Researcher: How can a binder cover exposed aromatic and aliphatic side chains while accommodating the lysines and arginines among them? That is the problem at this largely helical site on a DUF5063 domain-containing protein from Saprospiraceae.

The target is MNTQFKEISAADYQLLVEAIPLIAILIAGADNEIDLKEKTWAEKIVKIRSYHNHFDLKSYYKDVDLQYAELFEKGMAELPVSAEERCSVISNKLSQLNPILRKLPMRTSSQLYTSFLAYAEQIARSSGGILRMMSVSKEETVWIGLPMIDPIFYDDFEEEE

The starting minibinder is HLTEEEKKEMKEFEKEIKKEFKELGEAIKERLKNGDTVASILKEFGALLSLAYEASEAAKGAKDEGDFKMFKFIAEAYEELLENMKAAQ

The two are predicted to dock like this:
């Protein structure tokens, strides 16, 4: 855990780590069955981010990568089989991130939120082949914006580099 | 440092990445040739372009950490994508 997260507990940080596999299941399983291409790319995107040198969240995504496969399979084993119930349970779990995100510096929380949105959209767009002209499914449209997480944005113009 | 399973996954990943980035570059090149706006191209392809950029940066990071074999081909594919996009202008 790097110094970006010193203001939250280890338990809170773990919930942030667990958020990524939950988002993956939410999007890849938005209908009743897990889309295999989306499942594959959800894991690969985490790995990609864990090696991205100029990414402020690289260290966080390395921690996610270490646990990703185990947490994903645990979620698949323990979450409801029905997509409607599963998405509802995941939505409730992800909403618990809001108080944690409020404890962090706004720049860090915005980076996390933006990375969660990008992650969800990248997964949703991978279902027909990662680089084809992808339509987001009707079911994924409900969740791709992560409506259970309060929007967090950070205006770089106010802090002028 | 790669296991036999990791080598197999890397080979499959390389093949998929080369194909997908080539197709993305060709799709964008077609849109630019047809006079589509940059805004419309980014709306449609922005998430995947962002992923291609992230993958290229990951290849550089993997090189620095000694894992460059896992991502080497991603950097090459991304450079080809950029060249295809530039040639369309």
């Amino acid at each position: 855990m790097n110094t970006q997260f010193k203001e939250i507990s280890a338990a809170d940080y773990q919930l942030l780590v667990e958020a990524i596999p939950l988002i993956a299941i939410l999007i890849a399983g938005a209908d009743n069955e897990i889309d295999l291409k989306e499942k594959t790319w959800a894991e690969k995107i985490v790995k990609i981010r864990s090696y991205h040198n100029h990414f402020d969240l690289k260290s966080y995504y390395k921690d996610v990568d270490l646990q990703y496969a185990e947490l994903f399979e645990k979620g698949m084993a323990e979450l409801p089989v029905s997509a409607e119930e599963r998405c509802s349970v995941i939505s409730n779990k992800l909403s618990q991130l809001n108080p944690i995100l409020r404890k962090l510096p706004m720049r860090t929380s915005s980076q996390l939120y933006t990375s969660f949105l990008a992650y969800a959209e990248q997964i949703a767009r991978s279902s027909g082949g990662i680089l084809r002209m992808m339509s987001v499914s009707k079911e994924e449209t409900v969740w791709i914006g992560l409506p259970m997480i309060d929007p967090i944005f950070y205006d770089d113009f106010e802090e002028e580099e | 440092h790669l296991t036999e399973e990791e080598k197999k996954e890397m080979k499959e990943f390389e093949k998929e990445i080369k194909k997908e980035f080539k197709e993305l570059g060709e799709a964008i090149k077609e849109r630019l040739k047809n006079g589509d706006t940059v805004a419309s191209i980014l709306k449609e392809f922005g998430a995947l372009l962002s992923l291609a950029y992230e993958a290229s940066e990951a290849a550089k990071g993997a090189k620095d950490e000694g894992d460059f074999k896992m991502f080497k081909f991603i950097a090459e594919a991304y450079e080809e994508l950029l060249e295809n996009m530039k040639a369309a202008q």

Modeller: Every structure and binding outcome here is computed rather than measured.

Researcher: What happens on changing the binder's glutamate 23 to alanine and aspartate 64 to glutamate?

Modeller: The pair is predicted to improve binding, and this candidate becomes the parent for further changes. In helix 1, position 23 trades a salt bridge with target Arg132 for nonpolar contact with Ile130 and Leu131. Position 64 keeps its hydrogen bond to target Asn53. Either change could be responsible.

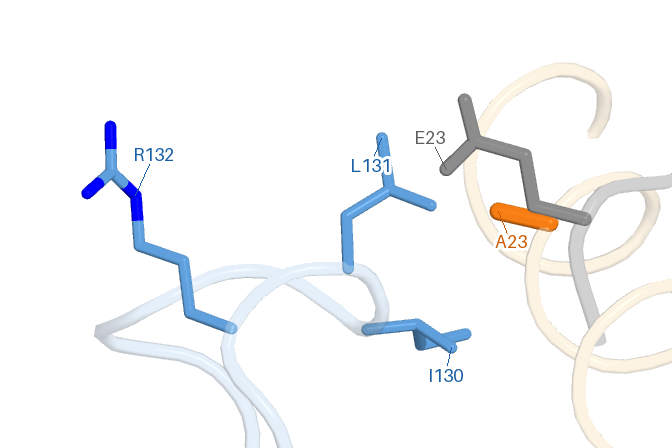
Glutamate 23 to alanine near target Ile130, Leu131 and Arg132, with the old side chain gray, the new orange and the target blue. Each close-up shows one of several predicted models, with close polar atoms joined by dashes; a bond that most other predictions lack is treated as absent in the text.

Researcher: And leucine 51 to phenylalanine with glutamate 57 to proline?

Modeller: The calculation strongly disfavors them. In the parent's helix 2, Leu51 nestles against target Trp41, Ile45 and Gln122, while Glu57 meets target His52 and Asn53. No reliable pose emerges, so crowding by the ring or helix distortion by proline remains conjecture.

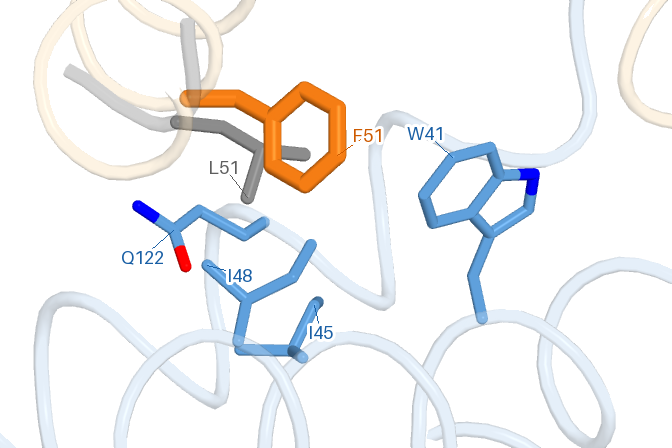
Leucine 51 to phenylalanine, with target Trp41, Ile45, Ile48 and Gln122.

Researcher: What about phenylalanine 21 to valine with aspartate 67 to phenylalanine?

Modeller: They are predicted to impair binding. Loop position 67 still touches target Tyr51 but loses its hydrogen bond to it, and position 21 loses a glancing contact with target Ile130. The parent stays.

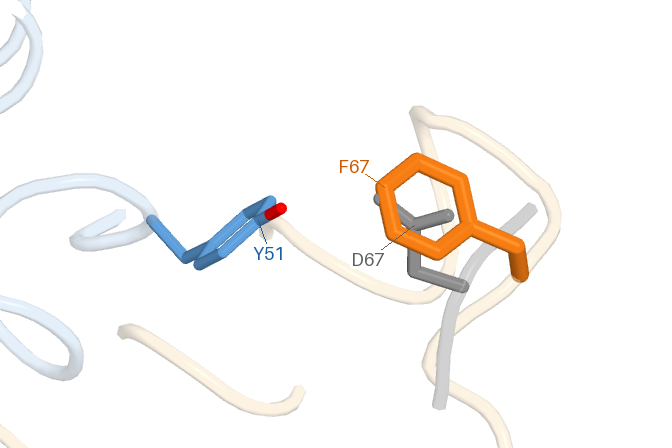
Aspartate 67 to phenylalanine, beside target Tyr51.

Researcher: Glutamate 12 to lysine?

Modeller: This is predicted to be highly advantageous and gives the new parent. Neither side chain at this helix 1 position steadily touches the target, so direct contacts don't explain it. The binder shifts: its Glu6 and Glu9 lose salt bridges to target Lys47 and Lys44, while its Phe73, Ala55 and Lys43 gain contacts with target Lys44, Ile48 and Arg125, respectively.

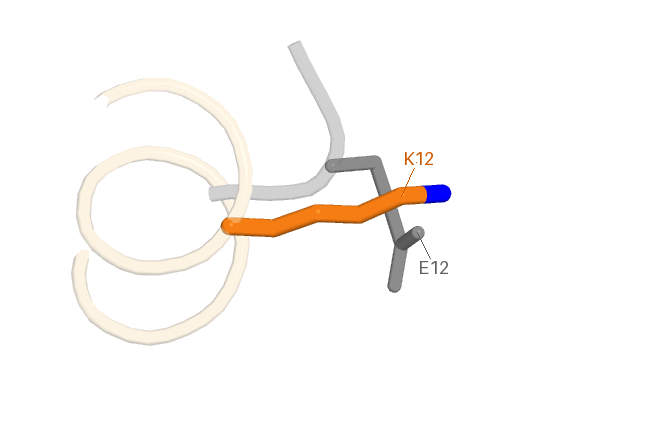
Glutamate 12 to lysine, with the old binder overlaid on the new pose.

Researcher: Methionine 70 to lysine?

Modeller: That is predicted to be very damaging. Met70 in binder helix 3 lies against target Tyr51, whereas lysine finds no lasting partner and the pose moves. The ring probably suits an uncharged neighbour here.

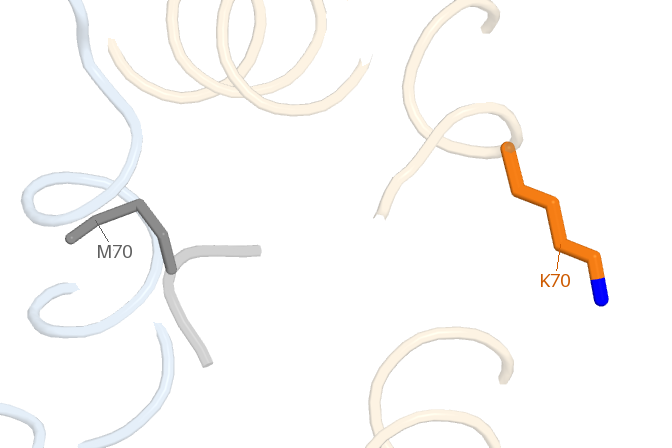
Methionine 70 to lysine, with the old binder overlaid on the new pose.

Researcher: How about alanine 47 to glutamate with glutamate 65 to aspartate?

Modeller: This candidate is heavily disfavored by the calculation. The parent's Ala47 touches target Glu121 and Gln122, and its Glu65 pairs with target Lys58 and Lys62. Charge repulsion at the first site or shorter reach at the second could matter, but there is no dependable pose to inspect.

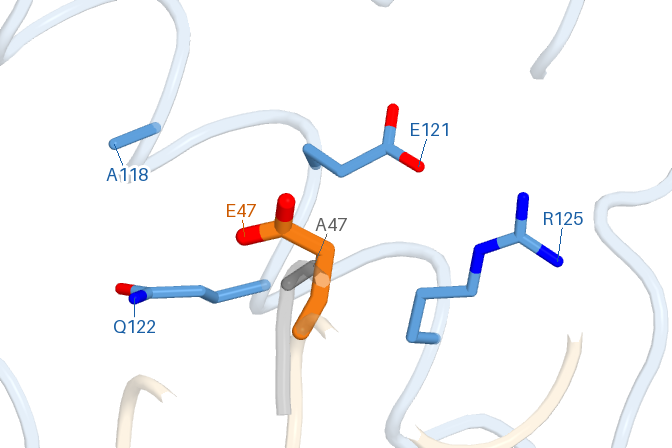
Alanine 47 to glutamate, with target Ala118, Glu121, Gln122 and Arg125.

Researcher: Leucine 48 to glutamine?

Modeller: It is predicted to impair binding severely. Leucine, in helix 2, rests on target Arg125 and Met134. Glutamine retains only the arginine contact, and the binder sits differently, suggesting that a nonpolar side chain helps hold this edge.

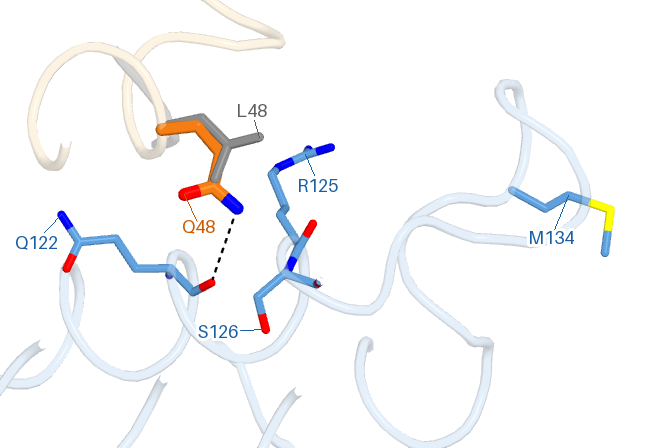
Leucine 48 to glutamine, with target Gln122, Arg125, Ser126 and Met134.

Researcher: Leucine 2 to valine?

Modeller: It is predicted to be harmless, making essentially no difference. Neither residue in this terminal loop engages the target consistently, and the parent keeps leucine.

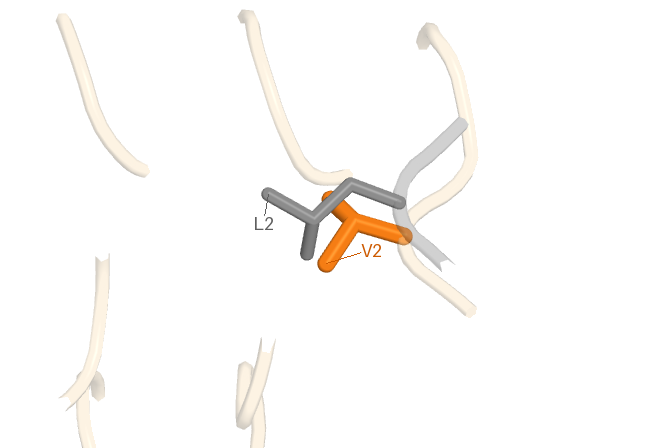
Leucine 2 to valine in the binder.

Researcher: What does alanine 58 to isoleucine do?

Modeller: The calculation sharply disfavors it. Both residues touch target Ile48 and Tyr51, but the binder moves, separating its Ala62 from target Tyr51 and its Glu64 from target Asn53. The branched side chain probably keeps helix 2 from settling as closely.

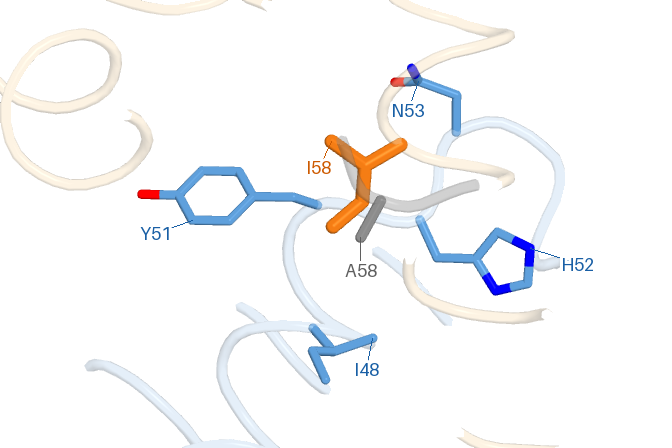
Alanine 58 to isoleucine, with target Ile48, Tyr51, His52 and Asn53.

Researcher: Alanine 77 to valine together with glutamate 80 to lysine?

Modeller: These helix 3 changes are predicted to be very harmful. Valine keeps contact with target Trp41 and adds Ile48. However, binder Glu80 hydrogen-bonds to target Trp41 and forms a salt bridge with Lys44, while its replacement only grazes the tryptophan. The charge reversal is a plausible cause, though it is not isolated.

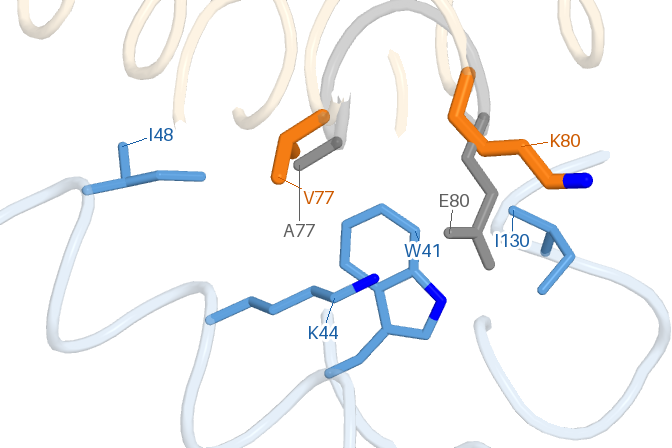
Alanine 77 to valine and glutamate 80 to lysine, with target Trp41, Lys44, Ile48 and Ile130.

Researcher: And alanine 77 to aspartate?

Modeller: That is predicted to be harmful. Aspartate still touches target Trp41 and gains a salt bridge to Lys44, but binder Phe73 and Leu48 lose target Lys47 and Arg125, respectively. The new ion pair may not repay the cost of stripping water from a charge beside the ring.

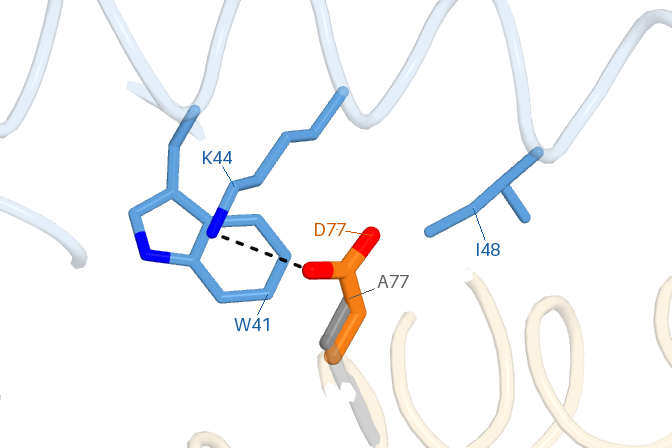
Alanine 77 to aspartate, with target Trp41, Lys44 and Ile48.

Researcher: Leucine 48 to isoleucine with leucine 51 to proline?

Modeller: Together they are predicted to be severely damaging. The parent's two leucines cover a target patch running from Trp41 to Met134, and this candidate cannot be placed with confidence. Proline may disrupt helix 2, although isoleucine could contribute.

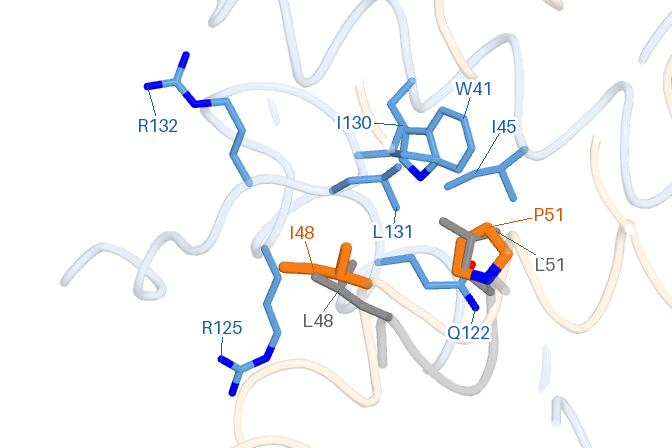
Leucine 48 to isoleucine and leucine 51 to proline, with target residues including Trp41, Ile45, Gln122 and Arg125.

Researcher: What of glutamate 65 to aspartate with phenylalanine 73 to tyrosine?

Modeller: The combination is predicted to impair binding greatly. In a shifted pose, the shorter Asp65 loses the salt bridges to target Lys58 and Lys62 and only brushes Tyr51. Binder Tyr73 loses phenylalanine's packing against target Lys44 and Lys47. Their effects cannot be separated.

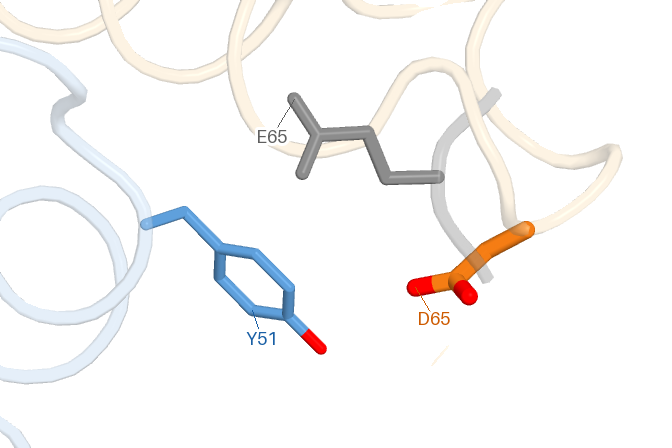
Glutamate 65 to aspartate near target Tyr51, with the old binder overlaid on the new pose.

Researcher: Glutamate 57 to valine with phenylalanine 73 to leucine?

Modeller: They are strongly disfavored by the calculation. Valine still meets target His52, but leucine lacks the ring's contacts with the target lysines, and the binder shifts. Both replacements of Phe73 lose that packing, hinting that its shape matters, though neither comes alone.

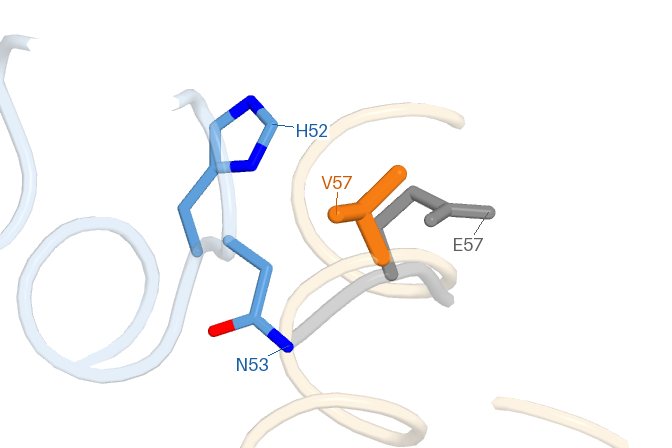
Glutamate 57 to valine, beside target His52 and Asn53.

Researcher: Alanine 59 to leucine with glutamine 89 to asparagine?

Modeller: These are predicted to be helpful and are carried forward. Neither position, in helix 2 and at the chain's end, holds a target contact before or after, and binder Ala47 loses its packing against target Gln122. The contacts leave the gain unexplained.

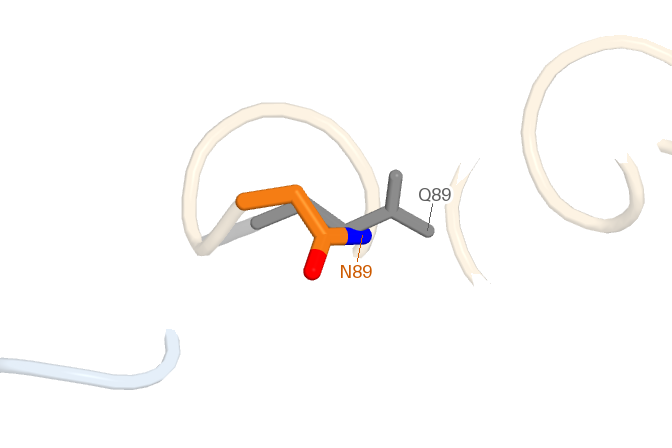
Glutamine 89 to asparagine in the binder.

Researcher: Which design comes out best overall?

Modeller: That candidate, which the calculation strongly favors over the start, with a confidently modelled interface. It carries Lys12, Ala23, Leu59, Glu64 and Asn89.

Its sequence is HLTEEEKKEMKKFEKEIKKEFKALGEAIKERLKNGDTVASILKEFGALLSLAYEASEALKGAKEEGDFKMFKFIAEAYEELLENMKAAN

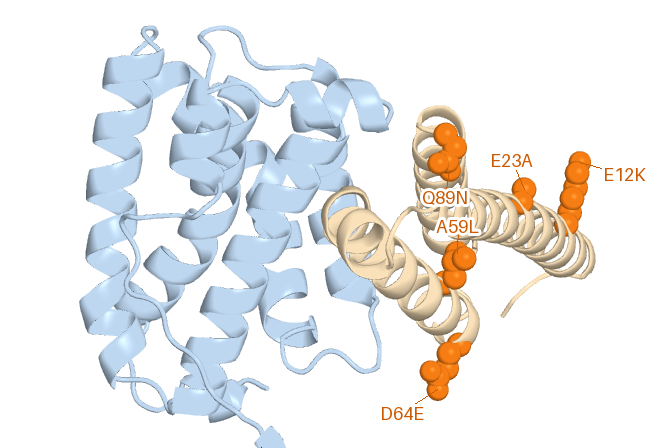
The final complex, with the target pale blue, the binder pale orange and changed side chains as orange spheres.

Researcher: So what does this target want from a binder?

Modeller: The predictions favor a nonpolar face on binder helices 2 and 3: leucine at 48 against target Arg125, leucine at 51 against target Trp41 and Ile45, and small alanines at 47, 58 and 77. They favor methionine at 70 on target Tyr51 and phenylalanine at 73 along target Lys44 and Lys47. Around that face, they favor acidic residues, with binder Glu54, Glu65 and Glu80 meeting target Arg49, Lys58 and Lys44, and binder Asp67 hydrogen-bonding to target Tyr51.

Several of these preferences rest only on contacts or paired changes, as does the case against proline in helix 2. Single changes give the clearest predictions: keep lysine rather than glutamate at 12, and avoid polarity at 48, bulk at 58, positive charge at 70 and negative charge at 77.